# An antibody against ribosomal protein eL8

This antibody Fv covers a compact patch of large ribosomal subunit protein eL8: a helix, the loop leading into it and a spot near the N-terminus. All structures and binding effects here are computed predictions, not measurements.

Target: MAIYVKFQTPKEVQDLAYDLVEKARDTGKISKGANEVTKQVERGQAKLVVMAEDISPEEILAHMPVLCEEKNIPYAYVSSKDELGTSAGLHISTAAVAVLNPGKDKTTLETLVKKTSELKEQ

Starting design: VH: EVKLVESGGGLVQPGGSLKLSCATSGFTFNNDVMYWVRQNSEKRLEWVAFIWQSVDIEFYADIVKGRFTISRDNAKNTLYLQMSRLKSEDTAMYYCTRRANDGGNLGLIPSAFGDWGQGTLVTVSA VL: DIQMTQTTSSLSASLGDRVTISCRASQDAKKYVNWYQQKPDGTVKLLIFYTSNLQSGVPSRFSGSGSGTDYSLTISNLEQEDIATYFCQQNQIFPFTFGGGTKLEIL

Numbering runs sequentially along each chain. Binder residues are labelled heavy or light; all others belong to the target. Each mutant is built on, and compared with, the best design so far, called the working design.

## Around E58 and E59

Problem: Does heavy S111D with light F94I weaken or strengthen the predicted grip?

Solution: It weakens it greatly. Heavy S111, in CDR-H3, hydrogen-bonds to E59 through both backbone and side chain, while light F94, in CDR-L3, rests against I3. The mutant yields no reliable pose. Aspartate may repel E59, but the two mutations cannot be judged separately.

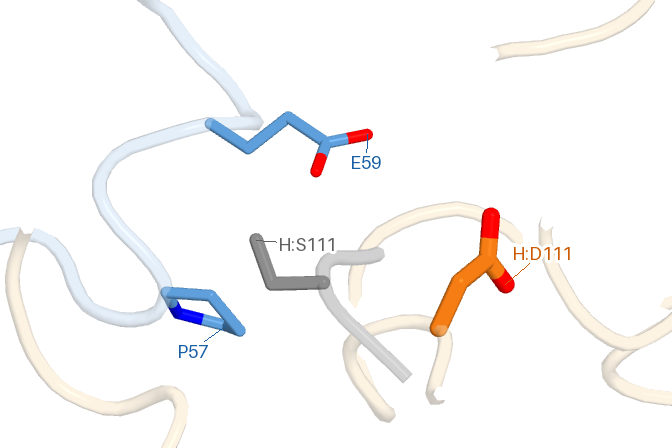
Heavy S111D overlaid on the earlier pose near P57 and E59, with the old side chain gray, the new orange and target residues blue. These views use one predicted model apiece and draw its polar contacts as dashes; only those that persist from model to model count as bonds in the text.

Problem: Does light F94D alone compromise predicted binding?

Solution: Yes, severely. Besides touching I3, light F94 makes a backbone hydrogen bond to E58. With aspartate, no dependable complex emerges, plausibly because acid now faces acid and the hydrophobic contact is gone.

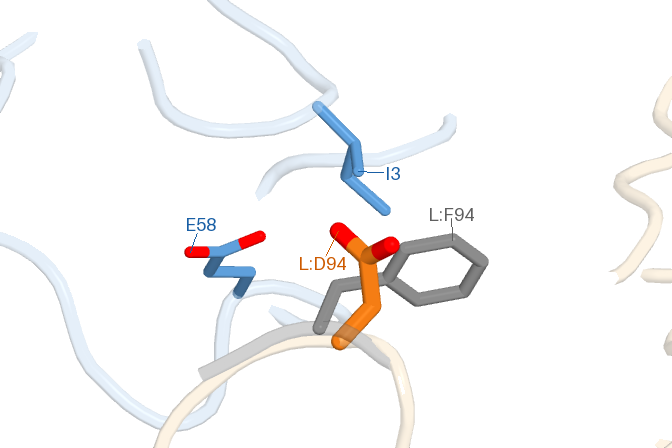
Light F94D overlaid on the earlier pose near I3 and E58.

Problem: Is heavy F50H predicted to enhance affinity, reduce it or leave it alone?

Solution: It reduces it sharply. Heavy F50, in CDR-H2, lies against E59 and A62. Histidine gives no trustworthy pose, suggesting that a smaller, polar ring suits this spot poorly.

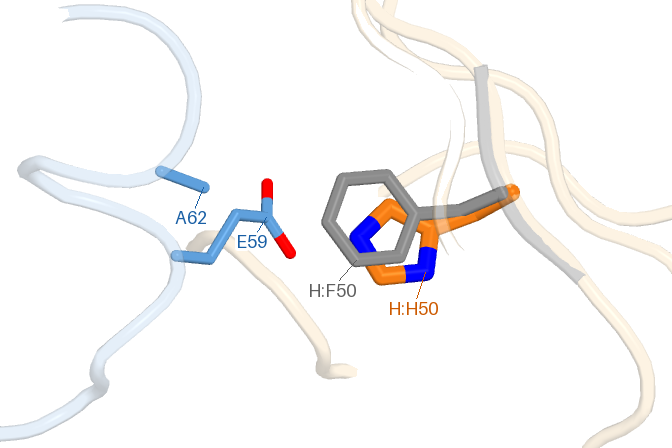
Heavy F50H overlaid on the earlier pose near E59 and A62.

## CDR-H2 and the helix

Problem: Would ordering heavy I57V give us a better binder?

Solution: Yes, a better one is predicted, and it becomes the working design. Valine keeps isoleucine's contacts with H63 and V66, and heavy V33 now reaches E59. Losing one methyl group may let the loop settle closer to the helix.

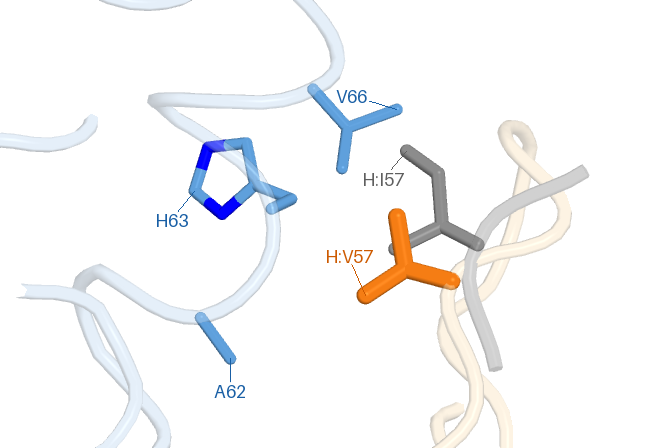
Heavy I57V beside A62, H63 and V66.

Problem: Does heavy F50Y with light Y32K improve predicted affinity?

Solution: No, it drops steeply. Heavy F50 now touches I3, E59 and A62, whereas tyrosine keeps only E59. In CDR-L1, light Y32 covers S56 and P57 and hydrogen-bonds to the S56 backbone; lysine keeps only P57. Heavy V33 also leaves E59. Either mutation could be responsible.

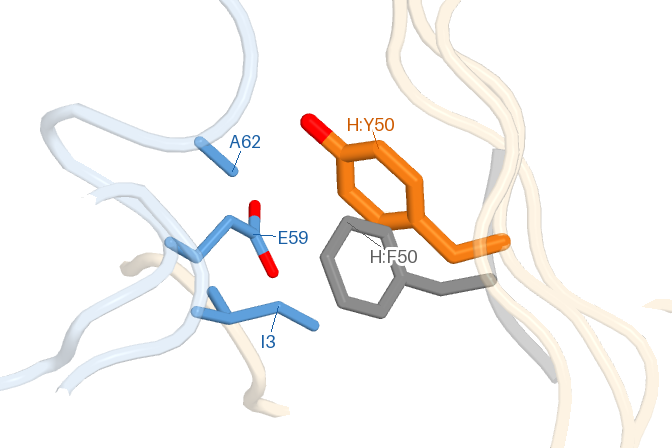
Heavy F50Y beside I3, E59 and A62.

Problem: Does heavy W52Y with light I93R weaken or strengthen the modelled grip?

Solution: It strengthens it, and both mutations carry forward. At heavy 52, tyrosine preserves tryptophan's packing against H63 and adds a hydrogen bond to it. Light 93 only grazes E58 before and after, although a positive charge might suit that acidic neighbourhood. Neither mutation can claim sole credit.

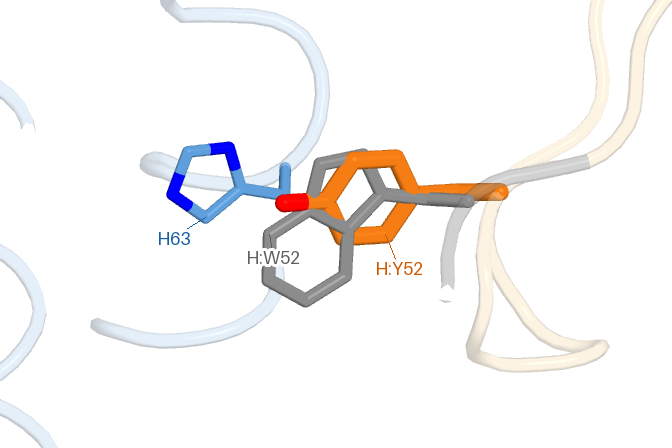
Heavy W52Y beside H63.

## CDR-H3 and the surrounding loops

Problem: Does heavy L108E compromise predicted binding?

Solution: Yes, badly. The leucine has no consistent target contact. Glutamate meets T94 and A95, hydrogen-bonding to the A95 backbone, and in the shifted pose light Y32 bonds to K81 and light F96 touches P57 and E59. However, E59 loses its salt bridge with heavy R99 and its bond to the heavy S111 backbone. The new contacts apparently cannot replace these.

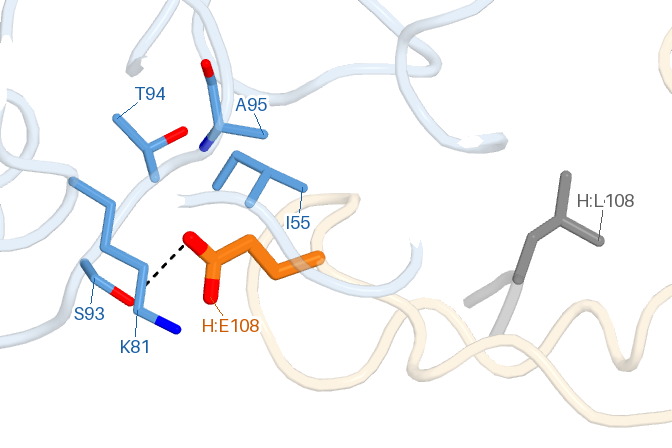
Heavy L108E near I55, K81, S93, T94 and A95, with the old binder overlaid on the new pose.

Problem: How should we classify heavy F59H with light Y32V?

Solution: As strongly affinity-reducing in the prediction. Heavy F59, in CDR-H2, spans I3 and A62, but histidine touches only I3. Valine at light 32 keeps P57 and gives up S56, hydrogen bond included. Heavy S111 replaces heavy P110 against P57. Both smaller side chains cover less target, so the blame may be shared.

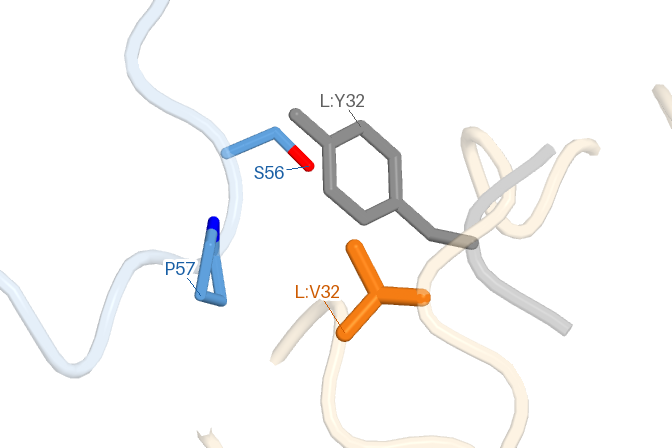
Light Y32V beside S56 and P57.

Problem: Would heavy Y52R give us a better binder?

Solution: No, a worse one is expected. Arginine still lies against H63 but lacks tyrosine's hydrogen bond. A flexible, charged chain may also fit the histidine less well than a flat ring does.

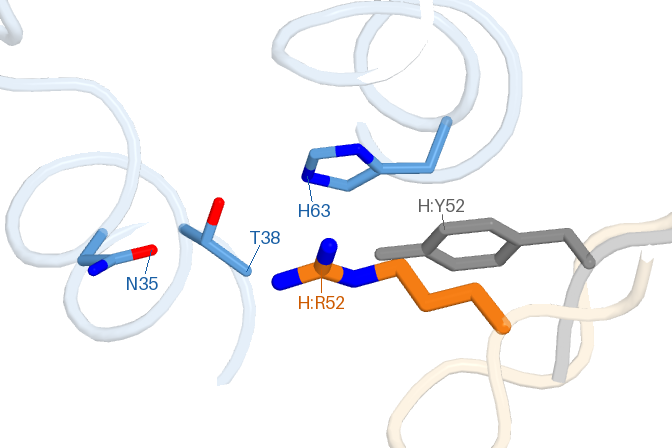
Heavy Y52R near N35, T38 and H63.

Problem: Does heavy Y35W with heavy P110M improve computed affinity?

Solution: No, it falls a long way. Heavy Y35, in CDR-H1, hydrogen-bonds to E59, and heavy P110 nestles against P57, E59 and I60. No convincing pose remains. Losing the hydroxyl, loosening the loop or adding bulk could each contribute.

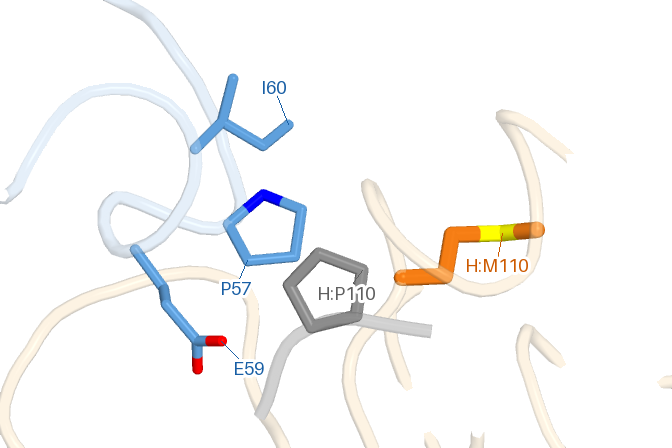
Heavy P110M overlaid on the earlier pose near P57, E59 and I60.

Problem: What does heavy Y52S with light Q92E do to the predicted grip?

Solution: It weakens it substantially. Serine scarcely reaches H63, which heavy V55 now touches, while glutamate at light 92 retains both of glutamine's hydrogen bonds to S56. The pose moves, heavy F59 leaves A62, and both heavy P110 and the heavy R99 salt bridge let go of E59. The missing ring and the added negative charge are both suspects.

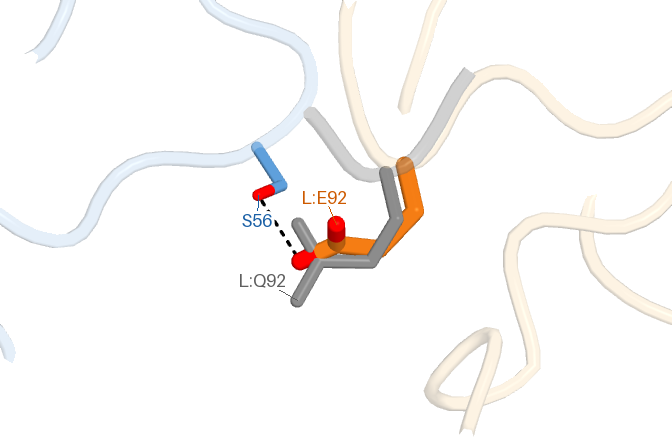
Light Q92E beside S56.

## The helix face and the adjoining loop

Problem: Does heavy F59M compromise modelled binding?

Solution: Yes, considerably. Like histidine earlier, methionine holds I3 but loses A62. This time the mutation stands alone, which suggests that spanning both takes a broad ring.

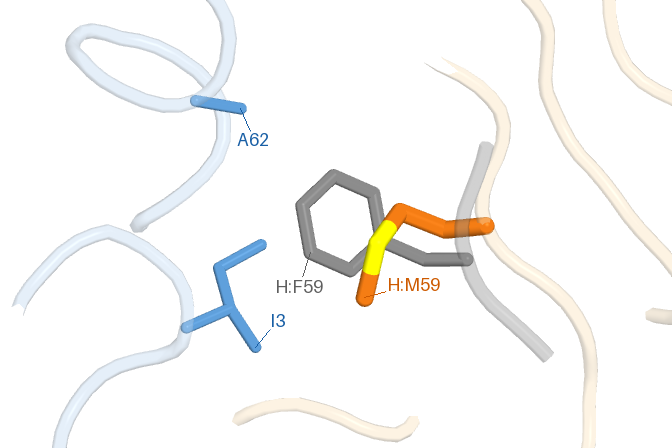
Heavy F59M beside I3 and A62.

Problem: Is heavy V57I affinity-enhancing, affinity-reducing or neutral?

Solution: It is predicted to reduce affinity. Both side chains touch H63 and V66, so the contacts do not explain the difference. Still, the preference for valine matches the earlier comparison.

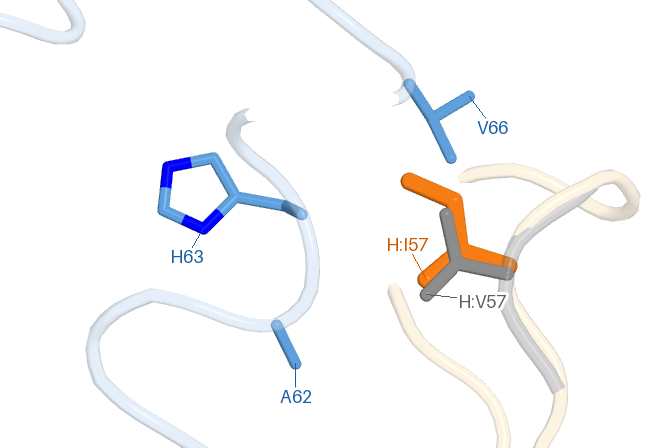
Heavy V57I beside A62, H63 and V66.

Problem: Would heavy Y52K with heavy S111A be a better binder to order?

Solution: No, it is predicted to be worse. Lysine keeps tyrosine's packing and hydrogen bond with H63, and adds bonds to the E59 and I60 backbones. Alanine keeps only serine's backbone bond to E59, and the heavy R99 salt bridge disappears. Whichever mutation is responsible, holding the E59 side chain seems to matter more than adding bonds nearby.

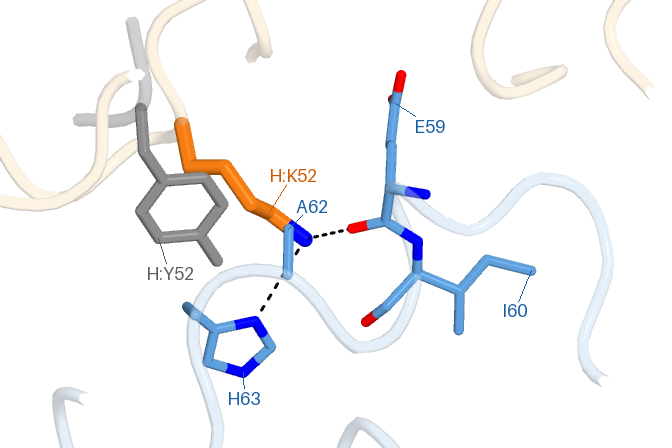
Heavy Y52K beside E59, I60, A62 and H63.

Problem: Does light Y32T improve predicted affinity?

Solution: No, it drops. Threonine touches S56 but loses P57 and the hydrogen bond to the S56 backbone. Light Y50 and heavy S111 move against P57 as heavy P110 leaves it. Threonine has a hydroxyl, but apparently lacks tyrosine's reach.

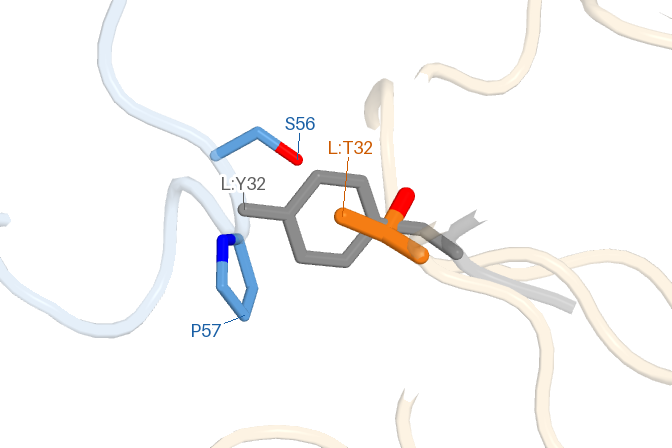
Light Y32T beside S56 and P57.

## CDR-L3 and the area around I3

Problem: Does light F96L weaken or strengthen the predicted grip?

Solution: It strengthens it greatly, and this mutant becomes the working design. Neither side chain contacts the target consistently, yet heavy V55 now meets V66 and light F94 packs against E58. The effect is presumably indirect, with the smaller residue perhaps letting nearby loops seat better.

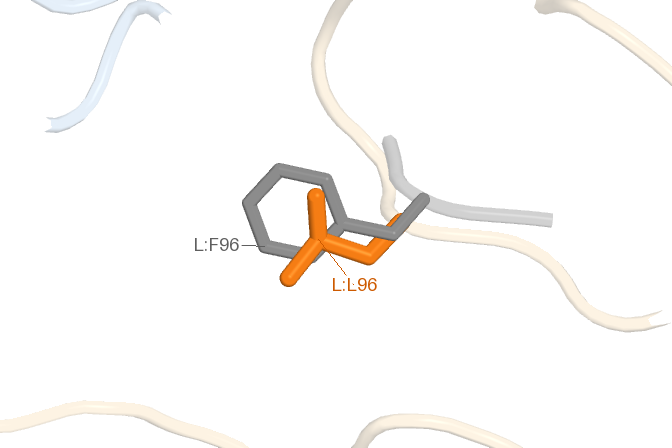
Light F96L, with no target residue close enough to be drawn.

Problem: Does heavy F59Y compromise predicted binding?

Solution: No, it roughly matches the working design, which stays unchanged. Tyrosine keeps phenylalanine's packing on I3 and A62 and hydrogen-bonds to both backbones, while light Q92 gains packing against S56. The new bonds may merely repay the cost of taking the hydroxyl out of water.

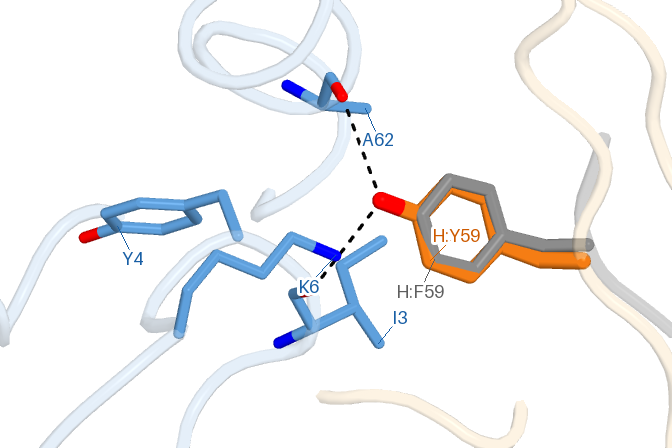
Heavy F59Y beside I3, Y4, K6 and A62.

## What eL8 wants from a binder

The best design carries heavy W52Y, heavy I57V, light I93R and light F96L, and is predicted to bind far better than the start.

Final design: VH: EVKLVESGGGLVQPGGSLKLSCATSGFTFNNDVMYWVRQNSEKRLEWVAFIYQSVDVEFYADIVKGRFTISRDNAKNTLYLQMSRLKSEDTAMYYCTRRANDGGNLGLIPSAFGDWGQGTLVTVSA VL: DIQMTQTTSSLSASLGDRVTISCRASQDAKKYVNWYQQKPDGTVKLLIFYTSNLQSGVPSRFSGSGSGTDYSLTISNLEQEDIATYFCQQNQRFPLTFGGGTKLEIL

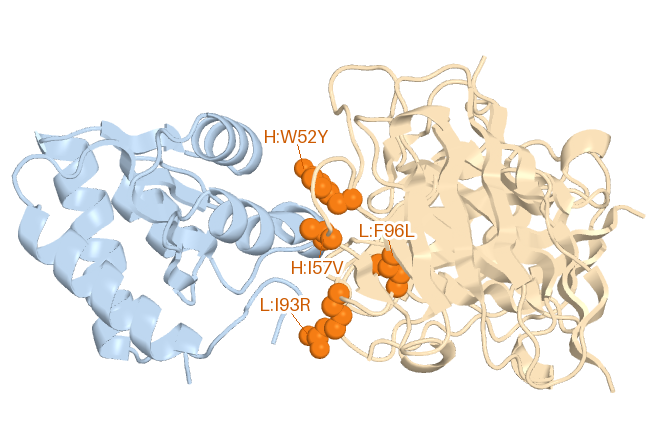
The final complex, with the target pale blue, the binder pale orange and mutated side chains as orange spheres.

The predictions favor an interface centred on E59, held by a salt bridge from heavy R99 and hydrogen bonds from heavy Y35 and heavy S111, with heavy V33 and heavy P110 packed alongside.

Around that centre they favor aromatic rings. Phenylalanine suits heavy 50 and light 94, and either phenylalanine or tyrosine at heavy 59 spans I3 and A62. Tyrosine at light 32 covers S56 and P57, with the light Q92 backbone also bonding to S56. Tyrosine at heavy 52 lies against H63, though its hydrogen bond is absent from the final model. Smaller hydrophobic residues are preferred in two places: valine at heavy 57, against H63 and V66, and leucine at light 96, behind the contact surface.

The predictions argue against adding acidic residues near E58 and E59, replacing the contacting rings with small or flexible side chains, and gaining peripheral contacts at the expense of the E59 salt bridge.